The target was maestro heat-like repeat-containing protein family member 7 isoform X1, from Dromaius novaehollandiae.

Target sequence: MLGTKDQQLQKQVRSSLLPLLFHMEDESCSVRQASREALLRAANFLKWKQLRQLVETAQTWRIGECLLVRARRAEEYLHQSLTYLESPQESLREAAVRFTGLVGQHLRGRSKEKLEDICTALQGLQEDSSPSVCCLATQTILLLRAPGKMTPSPGTTEGLCYRLRRAWERWHCPLRGDCVCCWSSAAS

Starting nanobody (VHH), numbered sequentially: DVQLVESGGGLVQPGGSLRLSCAASGATVSTAQMGWFRQAPGKEREFIGAITGSSGNAWYAISEKGRFTISRDNSKNTLYLQMNSLRPEDTAVYYCAKARSRYYYPDDSFFYWGQGTLVTVSS

Computed backbone of the complex, before any changes:
Amino acid sequence: MLGTKDQQLQKQVRSSLLPLLFHMEDESCSVRQASREALLRAANFLKWKQLRQLVETAQTWRIGECLLVRARRAEEYLHQSLTYLESPQESLREAAVRFTGLVGQHLRGRSKEKLEDICTALQGLQEDSSPSVCCLATQTILLLRAPGKMTPSPGTTEGLCYRLRRAWERWHCPLRGDCVCCWSSAAS
Amino acid sequence: DVQLVESGGGLVQPGGSLRLSCAASGATVSTAQMGWFRQAPGKEREFIGAITGSSGNAWYAISEKGRFTISRDNSKNTLYLQMNSLRPEDTAVYYCAKARSRYYYPDDSFFYWGQGTLVTVSS
């Protein structure tokens, strides 16, 4: 029978999931490997088969979606993500932008205040020193503010990818995959 | 349209080495999440390893003990699996897989699959 101590352990483990996911993109190989191992152990402790399978195959986008299945945790995860948007590591800022975008999509139609907070935080990254972070932040804001009610279906990003690709191609499409939306004039 | 074609399989003696290739068309390898899987007769398909996105970080199944190395050659748009110290239990059909994901915004589920290449390890 689980007692209060076991509930506190489960809460601590759950609060570590997102930081561990971010550190799967750490610059340090040893940190990446340790973070994945810790995430696997956490998934086993929580008896969470889907999370374990996704971590094993390094499907970090799907891990993020998996963490958000329970809508009540979105605010906790958002708070954690905002800290990582300021990380000195480019790879962690990229991971945080991607996950913050997932939270924003989850909150569309549910909390306009939180959605605007997300967009405001991402606007600060439009001047990031990393072209990749700038481009990702800009694309995420465009997606979250796009008119309409298009919400990605569970298990698909086709709608998200289509909208981002269409917007990107209209503005910057000829370049070699560098983040051009941060370097080129939006004015024609 | 994305197509993945594996090659390089064949018969090899225990202790030998083999390099598998996965030629991609309709998508670039350099920014894609791609991976290698295998399926032995009568078993479920198992994960070998993957290279993630533009970072190029390689991830291997926890059970792999450093005998396999995943790499890519962007000029040939090809993913590789270098297999060393091969054992009879490595006998399987090996599959290359690619996530549907695109640059910056990704469904990183392994969606596209090759037809597989057979590796047989026997004395």

All structures and outcomes described here were computed from predicted complexes, and none was measured.

Trial 1 evaluated R100K, Y104W and D108K in CDR3, and the variant was predicted to bind far more loosely than the starting design. Binder D108 had rested against target Q59 and W61 and hydrogen-bonded to the backbone of T60, W61 and R62. Binder Y104 had met target L136 and Q139, while R100 only grazed target E158. The variant had no reliable pose. Lysine cannot accept hydrogen bonds as aspartate does, making D108K a plausible but unproven cause.

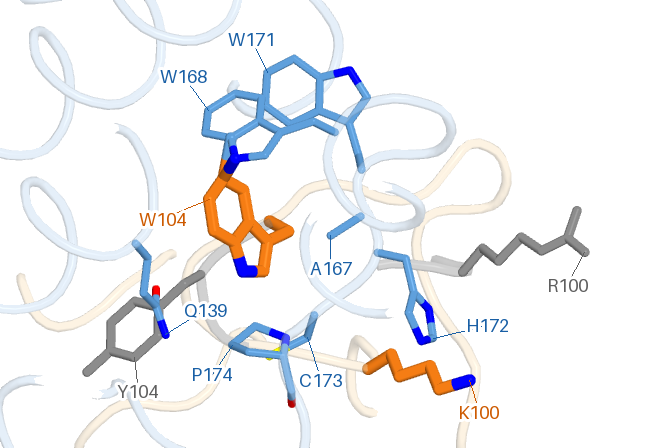
Y104W and R100K near target Q139, W168 and W171, with old side chains gray, new ones orange and target residues blue. Here and below, any dashes link polar atoms that lie close in one sampled model; some don't hold up in repeat predictions, and the text doesn't count them.

In trial 2, the W59F, Y103S and F110R mutant was classed as greatly reducing predicted affinity. In CDR2, W59 had lain against target M24, R32, Q33, R36 and A58. In CDR3, F110 had contacted target Q59, and Y103 made only marginal contacts. The mutant could not be placed with confidence, perhaps because so much aromatic surface was removed at once.

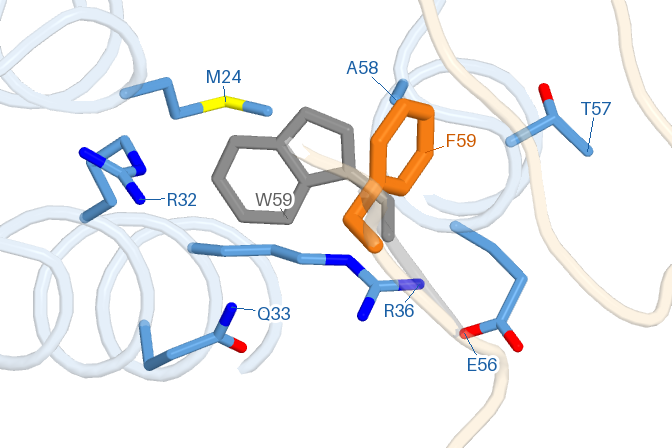
W59F, overlaid on the earlier pose, among target M24, R32, Q33, R36 and A58.

For W59F with D108E in trial 3, predicted affinity was compromised. Both replacements were conservative, yet no dependable pose emerged. Phenylalanine may have covered too little of the patch around target M24, or the longer glutamate may have fitted poorly against the backbone of target T60 to R62.

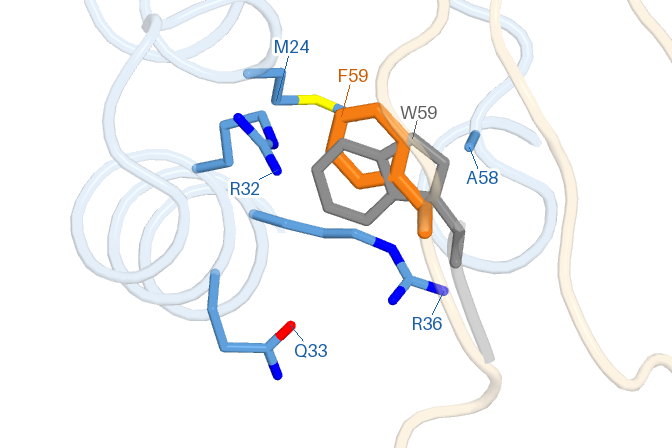
W59F beside target M24, R32, Q33, R36 and A58.

Trial 4 tested S54K and A58T in CDR2, giving a tighter predicted binder than the starting design. Binder S54 had lacked a steady partner, whereas the longer K54 hydrogen-bonded to target S132. Binder T58, like the alanine before it, only brushed target Q33. The pose shifted, and framework I62 gained contact with target E56. The lysine's reach may have helped, although it was not tested alone. Both replacements were carried forward.

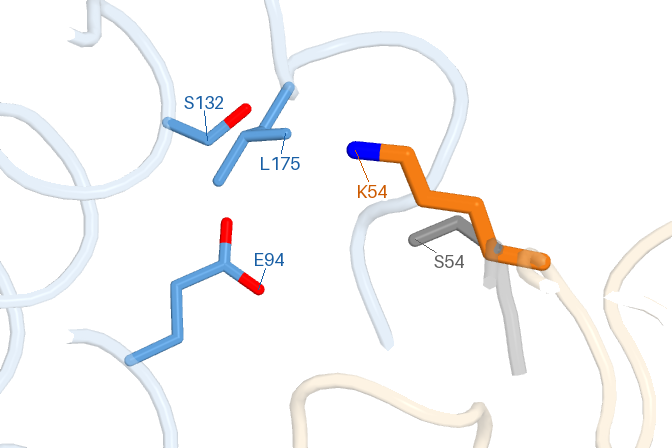
S54K with target E94, S132 and L175.

In trial 5, W59Q was predicted to be strongly affinity-reducing relative to the best design so far. The tryptophan's broad contact with target M24, R32, Q33, R36 and A58 gave way to an uncertain pose. This single replacement showed that the position mattered in itself, probably because a flexible amide could not match a large ring against methionine and the aliphatic stems of arginines.

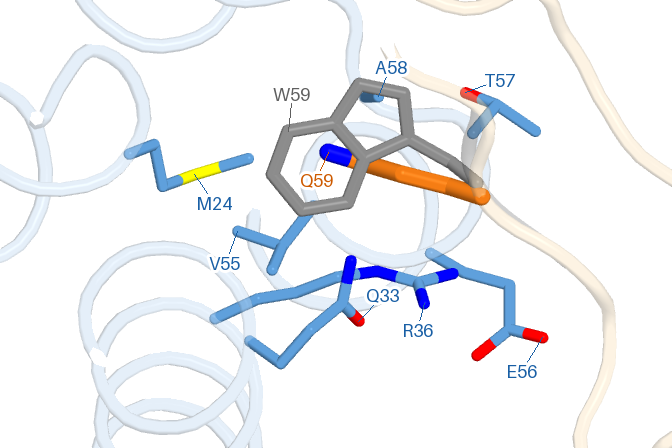
W59Q, superimposed on the earlier pose, near target M24, Q33, R36 and A58.

Modelled affinity for Y105R with D108K in trial 6 was severely compromised. Binder Y105 had no steady contact in the best design so far, but D108 still held the backbone of target T60 to R62. No reliable pose was found. Losing that carboxylate while adding positive charge near target R62 was a likely explanation.

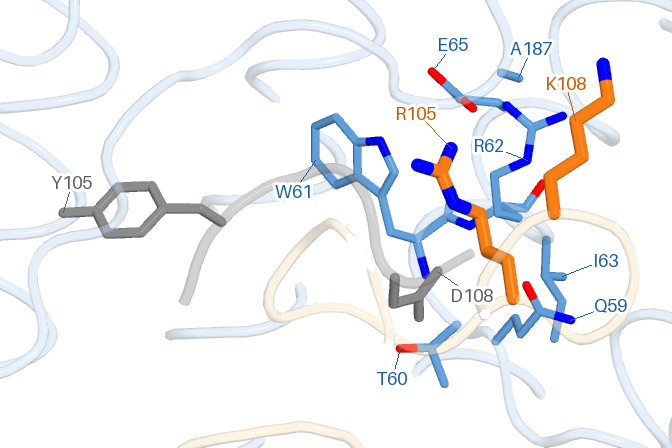
Y105R and D108K, overlaid on the earlier pose, with target Q59, T60, W61 and R62.

Trial 7 evaluated R102W in CDR3, and the resulting nanobody was predicted to bind more tightly than the best design so far. The arginine had touched target V180, whereas the tryptophan had no consistent partner in the shifted pose, so the contacts did not explain the gain. R102W was retained.

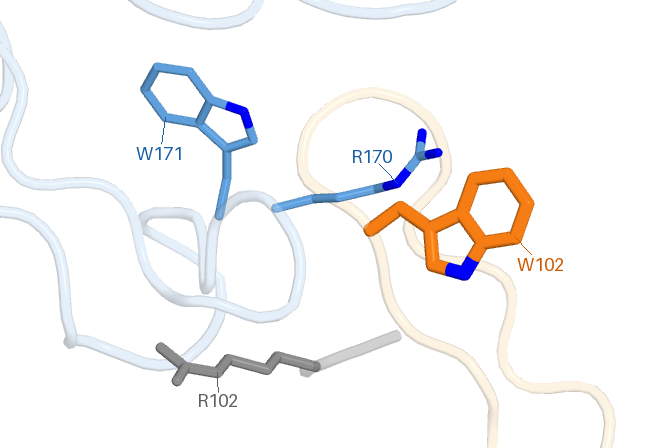
R102W near target R170 and W171, with the old binder overlaid on the new pose.

In trial 8, the G26A and D107A mutant was classed as sharply lowering predicted affinity. G26 in CDR1 had made no steady contact, and D107 in CDR3 only skimmed target W61 and R62. Such slight contacts did not account for the loss of a credible pose; altered loop shape was one possibility.

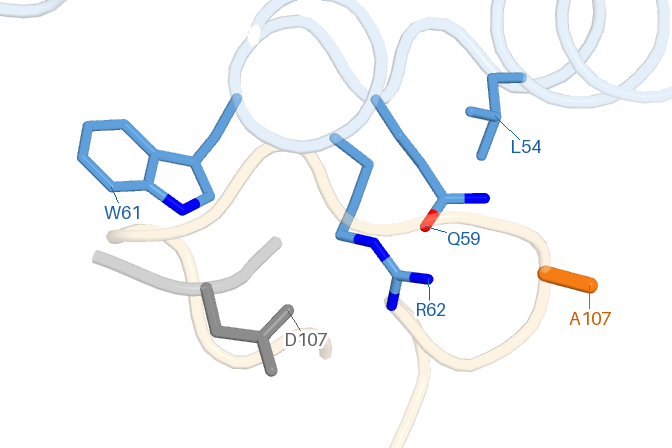
D107A, placed on the earlier pose, beside target L54, Q59, W61 and R62.

For W59V with S109R in trial 9, computed affinity fell steeply. Binder W59 had covered the patch around target M24, and S109 in CDR3 had hydrogen-bonded to target R62. The variant could not be positioned reliably. Valine was probably too small for the patch, and the new arginine may have repelled target R62.

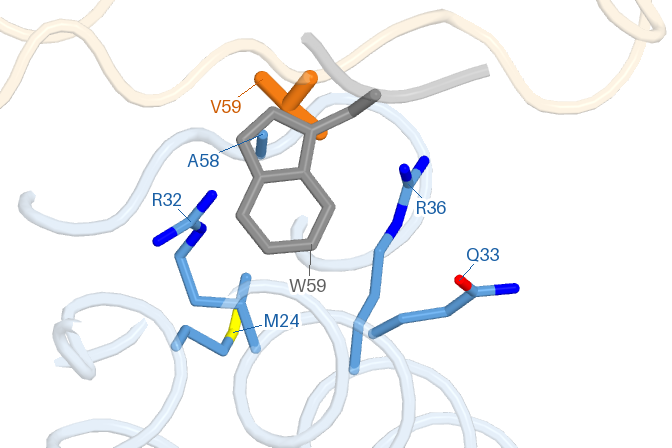
W59V among target M24, R32, Q33, R36 and A58.

Trial 10 examined K54Q and Y104T, yielding a far looser predicted binder than the best design so far. At this stage neither lysine nor glutamine at binder position 54 had a steady partner. At position 104, a glancing contact with target L143 became an equally faint one with target R165. The pose moved, and binder I62 gained contact with target R36. These small differences left the large loss unexplained.

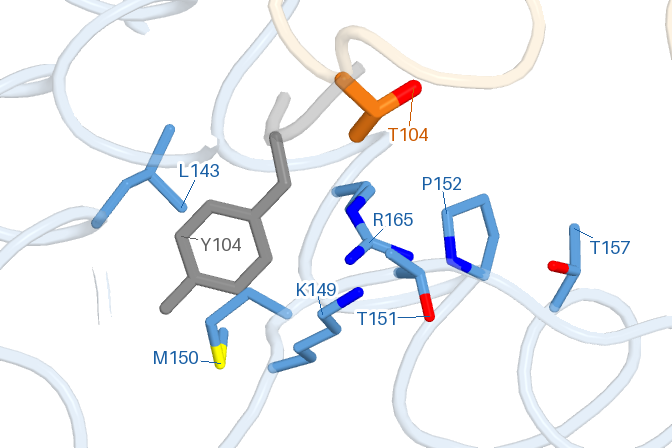
Y104T with target L143, P152 and R165.

In trial 11, the CDR3 mutant S101G, Y104F and Y105F was predicted to be affinity-enhancing. Binder position 101 had no steady contact before or after. The two tyrosines had scarcely engaged the target, but in the shifted pose F104 nestled against target C135, L136, Q139 and L175, and its backbone hydrogen-bonded to Q139. Binder F105 met target L143, L160 and L164. Binder K54 also formed salt bridges with target E90 and E94 and regained its hydrogen bond to target S132. Removing the hydroxyls plausibly suited this leucine-rich surface, although the glycine may also have helped the loop settle. All three replacements were kept.

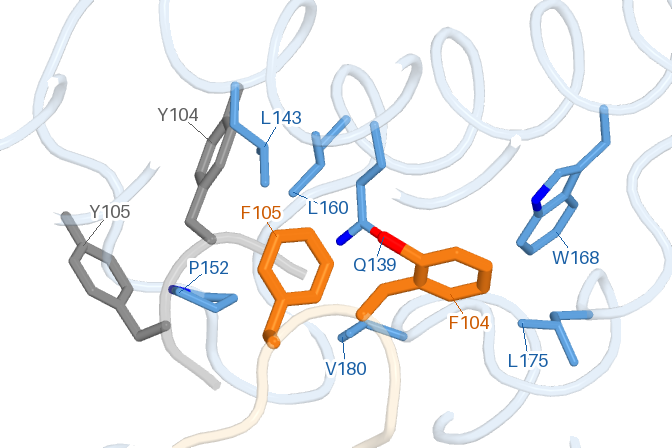
Y104F and Y105F near target Q139, L143, L160 and L175, with the old binder overlaid on the new pose.

Predicted affinity for G26V, P106D and S109Q in trial 12 was heavily compromised. Binder position 26 still lacked a steady contact. P106 in CDR3 had lain against target W61 and R98; aspartate made a salt bridge with R98 but lost W61, which binder D107 now touched. Binder Q109 contacted target R62 without the serine's hydrogen bond, and F104 came away from target C135 and L136. The new charge pair apparently could not offset these losses.

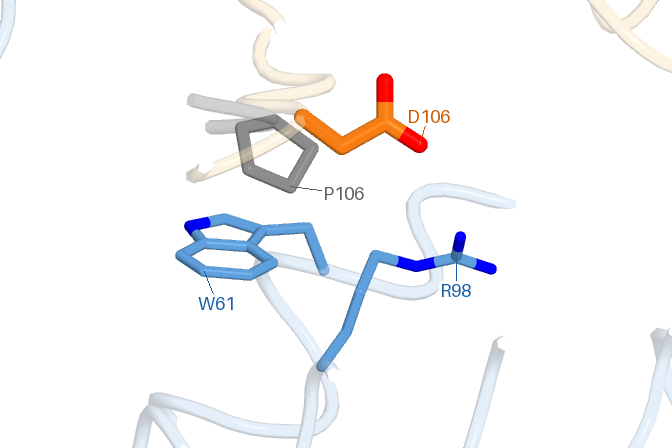
P106D with target W61 and R98.

Trial 13 evaluated A50R and N57F in CDR2 together with P106L, and the variant was expected to bind far more loosely than the best design so far. Binder A50 had only grazed target T57, whereas arginine hydrogen-bonded to its backbone and touched target A58. Binder F57 met target E25 and R32 but gave up the asparagine's hydrogen bond to R32, while L106 kept the proline's partners. As the pose shifted, binder W59 lost target Q33, Y103 lost its backbone hydrogen bond to target R98, and F104 lost target C135. The added bulk may have displaced the rest of the interface.

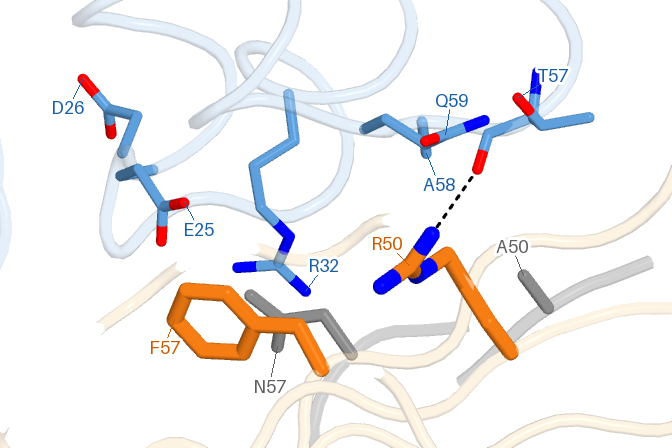
N57F and A50R near target E25, R32, T57 and A58.

In trial 14, the F104T, F105Y and D108K mutant was classed as greatly reducing modelled affinity. It altered both rings that had covered target leucines and removed the carboxylate that held the backbone of target T60 to R62. No trustworthy pose remained, and the three effects could not be separated.

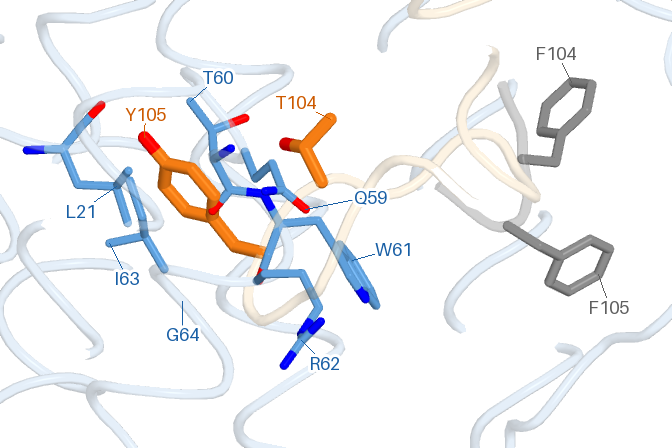
F105Y and F104T, overlaid on the earlier pose, with target Q59, T60, W61 and R62.

For T28R, F105V and S109G in trial 15, predicted affinity was reduced. R28 in CDR1 gained a contact with target S185, but V105 lost target L143, L160 and L164, and G109 lacked the hydrogen bond to target R62. In the shifted pose, binder Q33 and A99 reached target W61, and W102 reached target L143. Meanwhile, binder Y103 lost its backbone bond to target R98, and F104 left target C135 and L136. The scattered gains seemingly counted for less than the contacts they replaced.

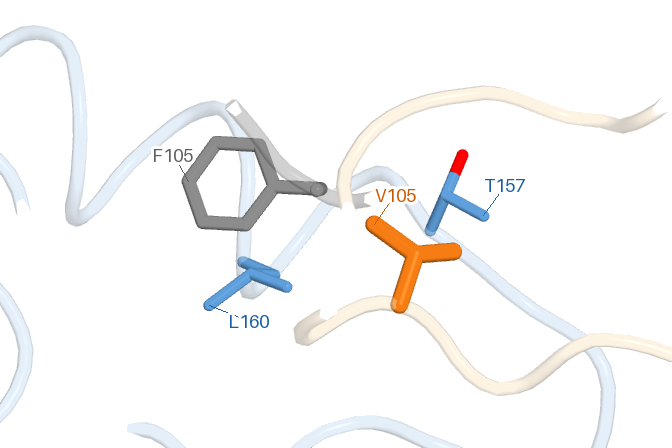
F105V near target T157 and L160, with the old binder superimposed on the new pose.

Trial 16 tested W102L, F104W and F105L, producing a far looser predicted binder than the best design so far. Binder position 102 moved from target V180, which the tryptophan had come to touch, to target R165 and E169. Binder W104 traded the phenylalanine's partners for target R98, L102 and L143, and L105 left the leucines for target R165. The shift also broke the K54 salt bridges and the S109 hydrogen bond. All three side chains remained hydrophobic, suggesting that shape mattered too.

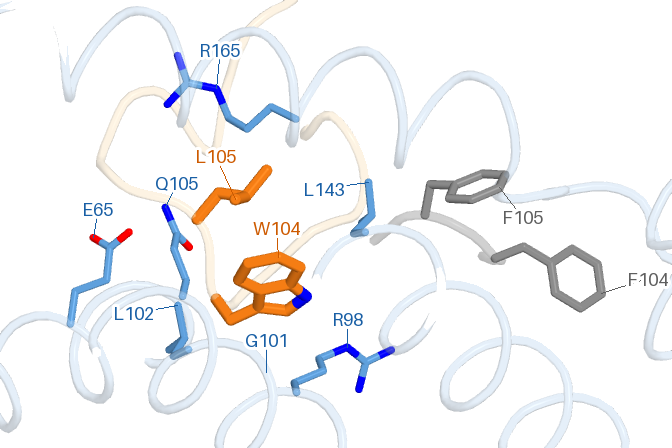
F104W and F105L near target R98, L102, L143 and R165, with the old binder overlaid on the new pose.

The best design overall came from trial 11. It carried S54K, A58T, S101G, R102W, Y104F and Y105F, had a confidently modelled interface, and was predicted to bind far more tightly than the start.

Final sequence: DVQLVESGGGLVQPGGSLRLSCAASGATVSTAQMGWFRQAPGKEREFIGAITGKSGNTWYAISEKGRFTISRDNSKNTLYLQMNSLRPEDTAVYYCAKARGWYFFPDDSFFYWGQGTLVTVSS

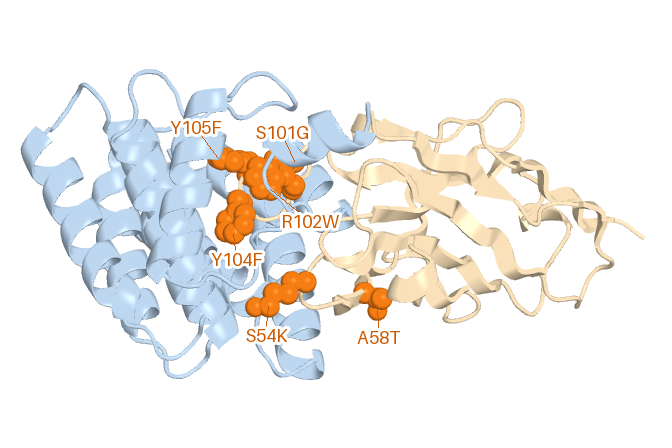
The whole final complex, with the target pale blue, the binder pale orange and side chains that differ from the start as orange spheres.

Overall, the predictions favored tryptophan at binder position 59, against target M24, R32 and R36, and phenylalanines at 104 and 105, against the target's leucine-rich surface. They also favored specific polar partners: binder D108 for the backbone of target T60 to R62, S109 for target R62, N57 for target R32, and K54 for target E90, E94 and S132. Binder Y103 and P106 against target R98, and framework F47, Y60 and I62, supported the interface, and tryptophan outperformed arginine at 102. The clearest thing to avoid was a smaller side chain at 59. Evidence from combined replacements also weighed against positive charge at 108 to 110, small side chains at 104 or 105, tryptophan at 104, and extra bulk at 50 and 57.